Substitutions at the interface of an antibody Fv with an Smr/MutS family protein

The surface covered by the binder lay on an Smr/MutS family protein from Myxococcia, possibly a single domain of a larger chain. It comprised short strands, where leucines lay among charged side chains, together with adjoining loops and a helical stretch bearing both acidic and basic residues. The binder was an antibody Fv, made of heavy-chain (HC) and light-chain (LC) variable domains. All structures and binding effects described here were computed, and none of the binders was made or assayed.

Target sequence: MPPPAGGRAFVSPSKAAEPLLLEREANGLVLGKRPKAHRSILDALEDPRLEVDAKCDLHGHTAREAEREVLRFVRECQSRGKRWVLIIVGKGKHSAGGKPTLQSSVADALAKRAPARYVLAFRTAPRHLGGAGALVARLVDRL

Starting Fv: VH: DVQLKQSGPGLVQPSQSLSITCTVSGFSLTDYNVHWVRQSPGKGLEWLGVIEHDGETHYNAAFISRLTISKDNSKSQVFFKMNSLQANDTGIYYCGRESLRGYINYWGQGTSVTVSS VL: DIQMTQTTSSLSASLGDRVTISCRASQDVRNRLNWYQQKPDGTVKLLIYYASNLYSGVPSRFSGSGSGTDYSLTISNLEQEDIATYFCQQDYSYPLTFGGGTKLEIK

In silico complex, binder last:
Amino acid sequence: MPPPAGGRAFVSPSKAAEPLLLEREANGLVLGKRPKAHRSILDALEDPRLEVDAKCDLHGHTAREAEREVLRFVRECQSRGKRWVLIIVGKGKHSAGGKPTLQSSVADALAKRAPARYVLAFRTAPRHLGGAGALVARLVDRL
Amino acid sequence: DVQLKQSGPGLVQPSQSLSITCTVSGFSLTDYNVHWVRQSPGKGLEWLGVIEHDGETHYNAAFISRLTISKDNSKSQVFFKMNSLQANDTGIYYCGRESLRGYINYWGQGTSVTVSS
Amino acid sequence: DIQMTQTTSSLSASLGDRVTISCRASQDVRNRLNWYQQKPDGTVKLLIYYASNLYSGVPSRFSGSGSGTDYSLTISNLEQEDIATYFCQQDYSYPLTFGGGTKLEIK
């Protein structure tokens, strides 16, 4: 499949982890991807039949706890060759005390912090996988 | 607050060059691709080319011999230069930022270009 | 190059109507099909991406459908602000290409 306007066709799995670019919509939906992630990964993220290989439930965690747990989860899943994972964050739209929502904190971690090493792309989950209460991620392939 | 603001001349004589600067804010040119699209009375919307986050360019084959797209990441500016303009190059020229999903979701205000005969 | 064809160049309808604008690609674009609205003042906005996904902030009366080579934009409950020209566009491969546009007028 030739790459369209979204960039080059191939992400090298041998490179050191790069931060993901992160887009946020006004309604709170997010998408993150490595700059050179292949277009087909984004197509798969839009597929209404997408299924995940593993799930992690972070509902009820603090942001700090969630970041640590999502790191363990994506690292372990990547080491076992899982490709698609679901990260359940709950549907909190506003946090008490002005803190970011759990979705926002986990999305930042997946895009910019230690978990990013293991992630090619992620987005707010489609409805059949939990919608705004979850994130779905494509992990870096095992080589 | 993603914005793309365009500058450049509106009236061009035949055979001359067109230069448009697209100044962007709210995002980094090292993260996003910027496209150029024109609209003309005879041909509607035409894609002209793209400069990608890493500086690689792709051009519509019909324009590749006379079009150069470049950028200065530190100044947040994308440059469009097209040579040898003729009357059928009259139209409105747009820059646009590609979303991470591949569509163009932010457009500049357009630069109206008239090539006088 | 992939040609995008909108056979209807203009369309008149009444407020409250439902209209459908068609777009055909010269080859399969694998749902890499976007719909843009251009207002009379030249402002261009994205409505639909990946054939059927509503862009953030776009009213729900807009919807997209189709696959392969045949795609449609549907506008329900037409409002005065929907006076515009509507373009389909494929982002499957370079060069990116647009349909010829469909101008919508309200009676």

Residues are numbered sequentially along each chain, without an antibody numbering scheme, and those lacking an HC or LC prefix belong to the target. In the starting model, the third HC loop (CDR-H3) reached from the strand residue E23 to the helix residue E46, while the LC met the helix around R39. Each design was built on, and compared with, the best Fv found up to that point, called the reference.

1. HC Y32H with LC Y92L was predicted to bind better than the starting Fv. In CDR-H1, the tyrosine had only grazed L22 and E23, whereas the smaller histidine packed against E23. The pose shifted, and neighbouring HC D31 gained packing on L22, a hydrogen bond to its backbone and a salt bridge with K112, although HC L100 lost contact with K33. In CDR-L3, LC L92 exchanged the tyrosine's faint contact with P3 and P4 for an equally faint one with R39. The smaller HC ring may have let CDR-H1 settle against the strand, but the substitutions were not separated. This design became the reference.

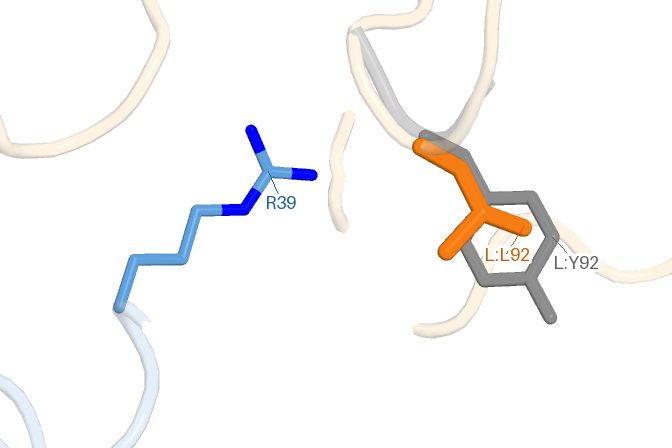
LC Y92L near target R39, with the old binder laid onto the new pose, the old side chain in gray, the new one in orange and target residues in blue. Dashes in these pictures mark polar contacts in a single prediction; some don't hold up in repeat predictions, and the text doesn't count them.

2. Combining HC S99R and LC S93G was expected to hurt binding severely, and no reliable complex was obtained. HC S99, in CDR-H3, had hydrogen-bonded to E23, while LC S93 had no stable contact. Arginine can pair with glutamate, but it may have been too long for a place where a short hydroxyl already reached its partner. Glycine could also have loosened CDR-L3.

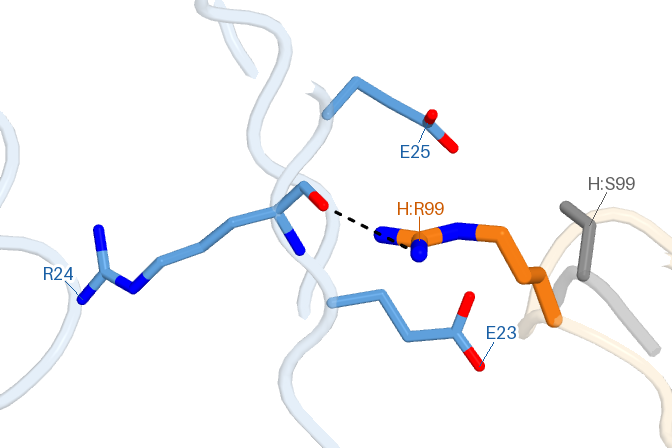
HC S99R beside target E23, R24 and E25.

3. The design carrying LC R32H and LC S93T was predicted to bind better. LC R32, in CDR-L1, had formed a salt bridge with D43, but had also packed against R39, bringing like charges together. The mostly neutral histidine gave up the salt bridge and hydrogen-bonded to R39. As the pose adjusted, HC R101 gained a backbone hydrogen bond to R39 as well. Relief of repulsion was a plausible cause, though an indirect effect of LC T93, which like the serine had no lasting contact, could not be excluded. Both substitutions joined those of design 1 in the new reference.

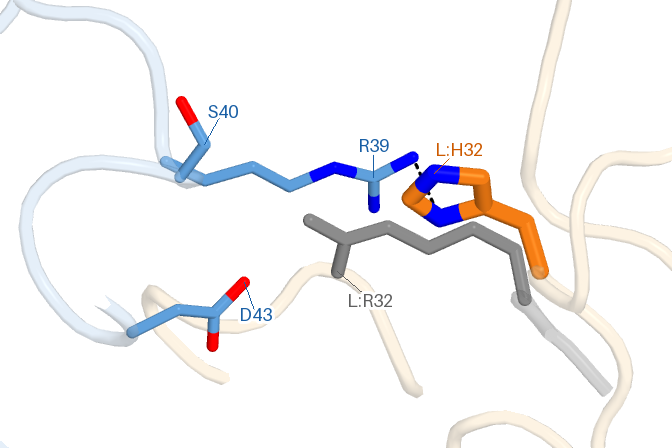
LC R32H with target R39, S40 and D43.

4. With HC D31V and HC R97E, the Fv was predicted to bind far worse. Valine kept the packing on L21 but lost the aspartate's contacts with L22 and its salt bridge with K112. At the base of CDR-H3, glutamate replaced an arginine that had paired with E23, and found no steady partner. In the shifted pose HC L100 left L31 and G32, and new packing of LC Y50 on D43 evidently did not compensate. The loss of complementary charges probably weakened the hold on the strands.

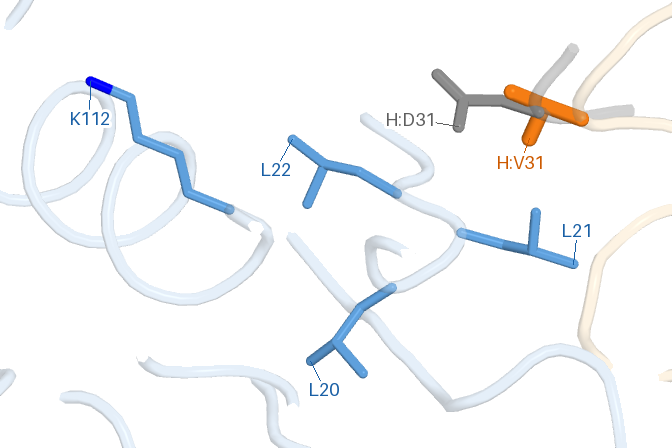
HC D31V with target L20, L21, L22 and K112.

5. HC R97G and HC L100M together were expected to hurt greatly, leaving the Fv without a dependable pose. HC L100 had packed on L21, E23, L31 and G32 while its backbone hydrogen-bonded to E23. Methionine is similarly hydrophobic but more flexible, and glycine could not supply the salt bridge of HC R97. Since design 4 also lacked that arginine, its removal was a likely contributor.

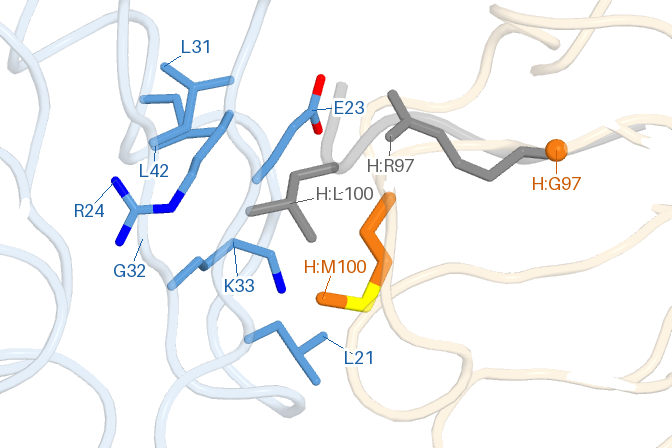
HC L100M and HC R97G, laid onto the reference pose, near target L21, E23, L31 and G32.

6. Much worse binding was predicted for HC L100P with HC Y103G, which could not be placed on the target with confidence. Proline has no backbone amide hydrogen and restricts loop shape, so it may have disturbed both the leucine's packing and its backbone bond to E23. HC Y103 had only brushed E25, but replacing it with glycine might have removed support within CDR-H3.

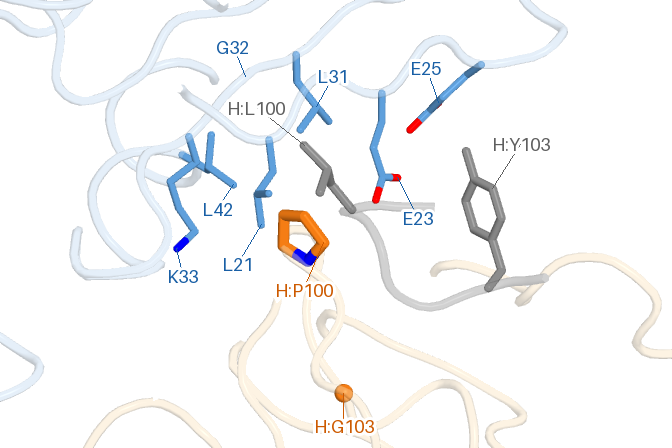
HC L100P and HC Y103G with target L21, E23, E25 and L31.

7. The pairing of HC L100Y and LC H32V was likewise expected to hurt badly and gave no trustworthy pose. Tyrosine brought a larger ring and a hydroxyl to the leucine's site between L21 and L31, while valine could not reproduce the histidine's hydrogen bond to R39. Either the strand contact or the helix contact could have been responsible.

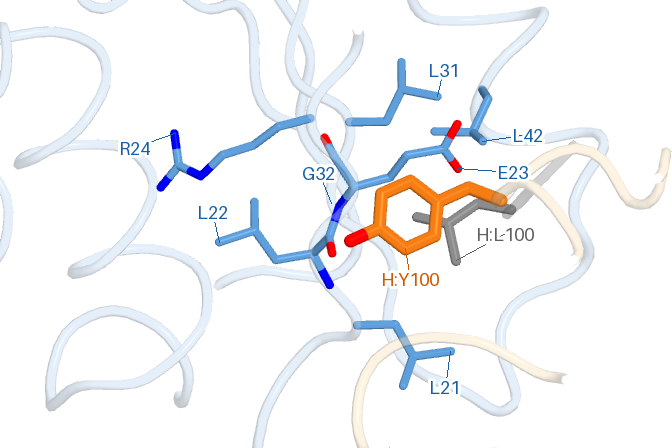
HC L100Y, laid onto the reference pose, among target L21, E23, L31 and G32.

8. An Fv with HC N105D and LC D91W was predicted to bind much worse. HC N105 had lain at the fringe of E23, and aspartate put a negative charge close to that glutamate. In CDR-L3, tryptophan kept the backbone hydrogen bond to R39 and packed on it, but lost the salt bridge made by LC D91. Elsewhere HC D31 let go of L22 and HC L100 exchanged G32 for K33. A new salt bridge from HC R101 to E23 and a hydrogen bond from LC Y50 to D43 did not offset the damage, which plausibly came from poorer charge matching at E23 and R39.

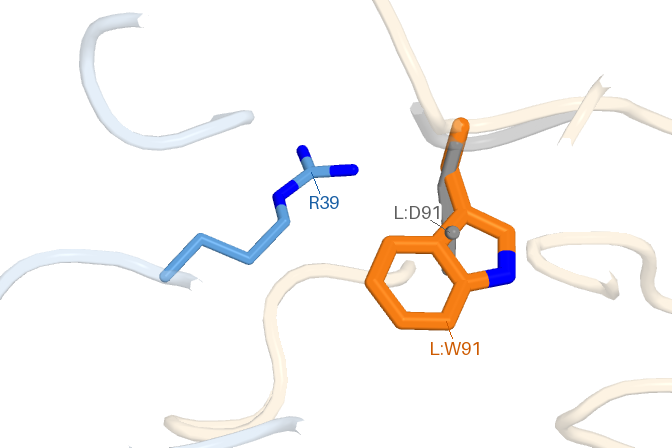
LC D91W against target R39, with the old binder laid onto the new pose.

9. HC D31T plus HC R101E was expected to hurt heavily, and the model no longer settled on a convincing complex. HC R101 had packed on L31, bonded to R39 through its backbone and formed a salt bridge with E46. Reversing its charge might have eased its proximity to R123, but would have set an acid against E46. Threonine, meanwhile, lacked the charge with which HC D31 had engaged K112.

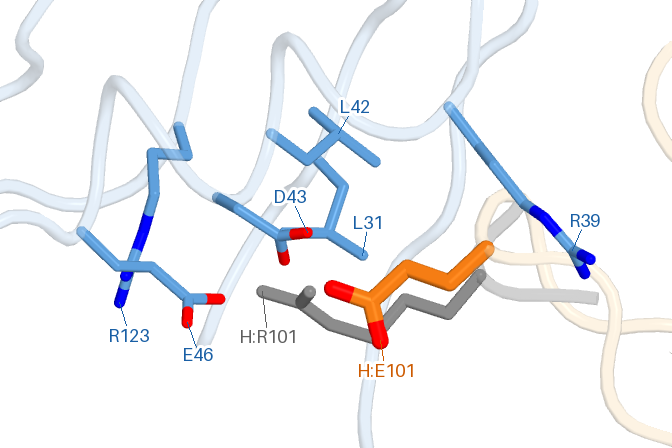
HC R101E, laid onto the reference pose, with target L31, R39, E46 and R123.

10. For HC L100F with HC G102S, the prediction was far worse binding. Phenylalanine retained the backbone bond to E23 and packed broadly on the strands, while serine hydrogen-bonded to R39, which the glycine had scarcely reached. The pose moved, giving HC R97 new bonds to E25 and the backbone of R24, and HC N105 a bond to E25. However, LC D91 lost its salt bridge and backbone bond to R39. The added bulk in CDR-H3 may have displaced this pairing, which would suggest that it mattered more than the contacts gained.

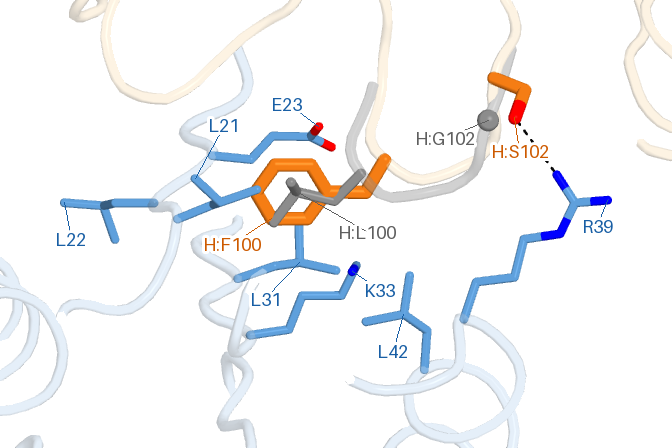
HC L100F and HC G102S with target L21, E23, L31 and R39.

11. Introducing HC D31V alongside HC H32L was expected to hurt. Leucine still packed on E23, but valine again held only L21, forfeiting L22 and K112, and LC H32 lost its hydrogen bond to R39. Hydrophobic packing alone seemed a poor replacement for the aspartate's polar bonds. The penalty was milder than in design 4, consistent with a further cost of HC R97E there.

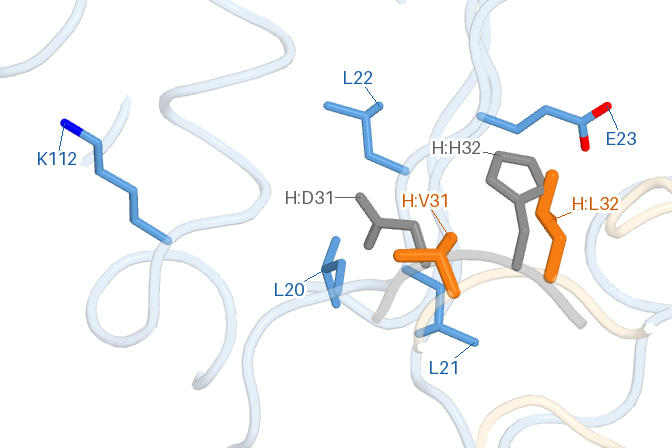
HC D31V and HC H32L beside target L21, L22, E23 and K112.

12. HC S99R combined with HC L100W was predicted to bind far worse, with no credible pose. The serine and leucine had both hydrogen-bonded to E23, through side chain and backbone respectively. Enlarging these adjacent residues probably crowded the loop where it lay against the strands.

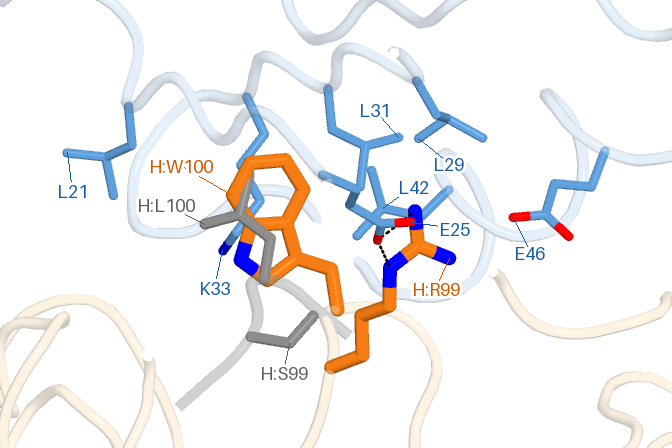
HC S99R and HC L100W near target L21, E25, L31 and K33.

13. Accompanied by LC D91S, HC S99R was again expected to hurt severely, and the placement of the Fv remained unresolved. The design removed the hydroxyl that had bonded to E23 and the carboxylate that had paired with R39. The recurrence of this result with different partners cast suspicion on HC R99, although it was never examined alone.

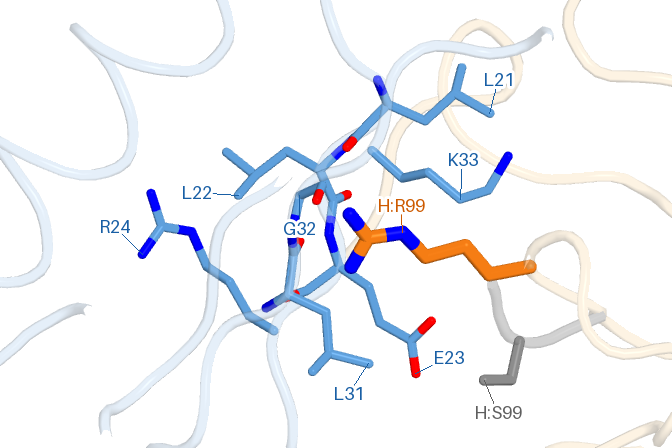
HC S99R, laid onto the reference pose, near target L22, E23 and R24.

14. Reverting to the starting residues through HC H32Y and LC T93S was predicted to make binding much worse. The tyrosine once more only skimmed L22 and E23, the pose shifted, and HC D31 lost the contacts with L22 and K112 that had appeared in design 1. Neither residue at LC position 93 held the target steadily. This mirror image strengthened the inference that HC H32 helped to seat its neighbour, without ruling out a role for the threonine.

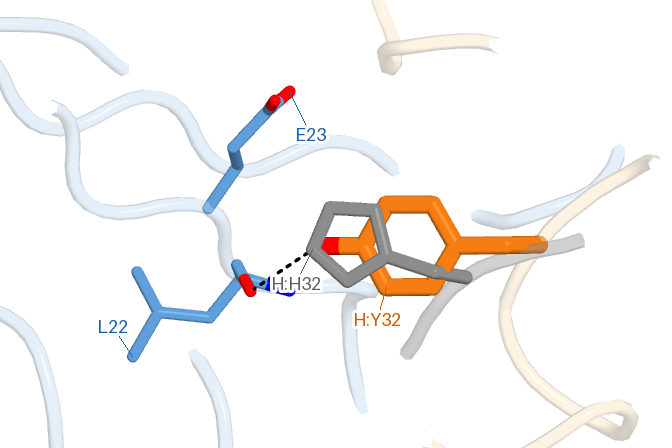
HC H32Y next to target L22 and E23.

15. The design with HC Y103H and LC L92Q was predicted to bind worse. Histidine lost the tyrosine's marginal contact with E25, and in a shifted pose glutamine grazed P2 where leucine had grazed R39. Such slight contacts did not explain the decline.

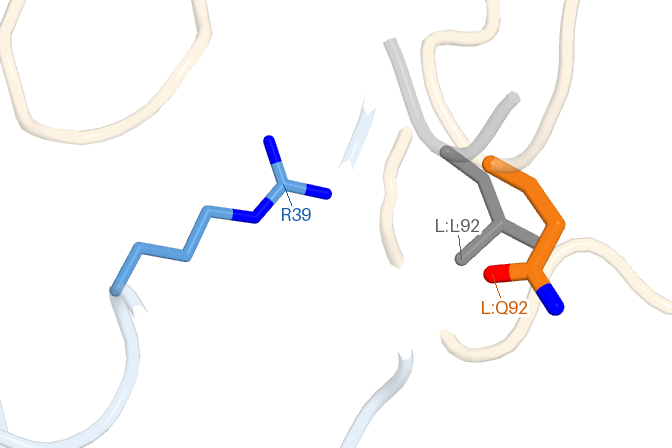
LC L92Q near target R39.

Design 3 was therefore the best overall. It carried HC Y32H, LC R32H, LC Y92L and LC S93T, had a confidently modelled interface, and was predicted to bind far better than the starting Fv.

Final Fv: VH: DVQLKQSGPGLVQPSQSLSITCTVSGFSLTDHNVHWVRQSPGKGLEWLGVIEHDGETHYNAAFISRLTISKDNSKSQVFFKMNSLQANDTGIYYCGRESLRGYINYWGQGTSVTVSS VL: DIQMTQTTSSLSASLGDRVTISCRASQDVRNHLNWYQQKPDGTVKLLIYYASNLYSGVPSRFSGSGSGTDYSLTISNLEQEDIATYFCQQDLTYPLTFGGGTKLEIK

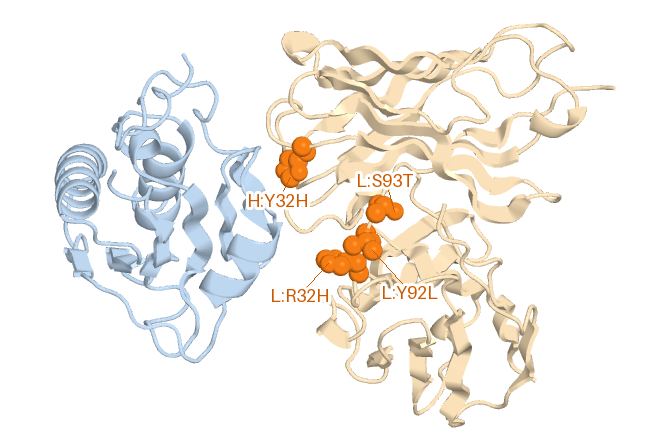
The final complex, with the target in pale blue, the binder in pale orange and the side chains that differ from the start as orange spheres.

Although substitutions always came in pairs, the predictions favored a consistent chemistry. On the strands, E23 was best met by a positive charge at HC R97, a short hydroxyl at HC S99 and the backbone of HC L100, whose leucine side chain suited the patch around L21 and L31. An acid at HC D31 served K112 and the L22 backbone, apparently aided by a compact ring at HC H32. On the helix, the predictions favored a basic HC R101 facing E46, with R39 met by the acidic LC D91 and a neutral hydrogen-bonding partner at LC H32. They weighed against placing like charges beside E23, R39 or E46, enlarging HC positions 99, 100 and 102, putting proline or extra glycine into CDR-H3, and trading the salt bridges of HC D31 or LC D91 for hydrophobic packing.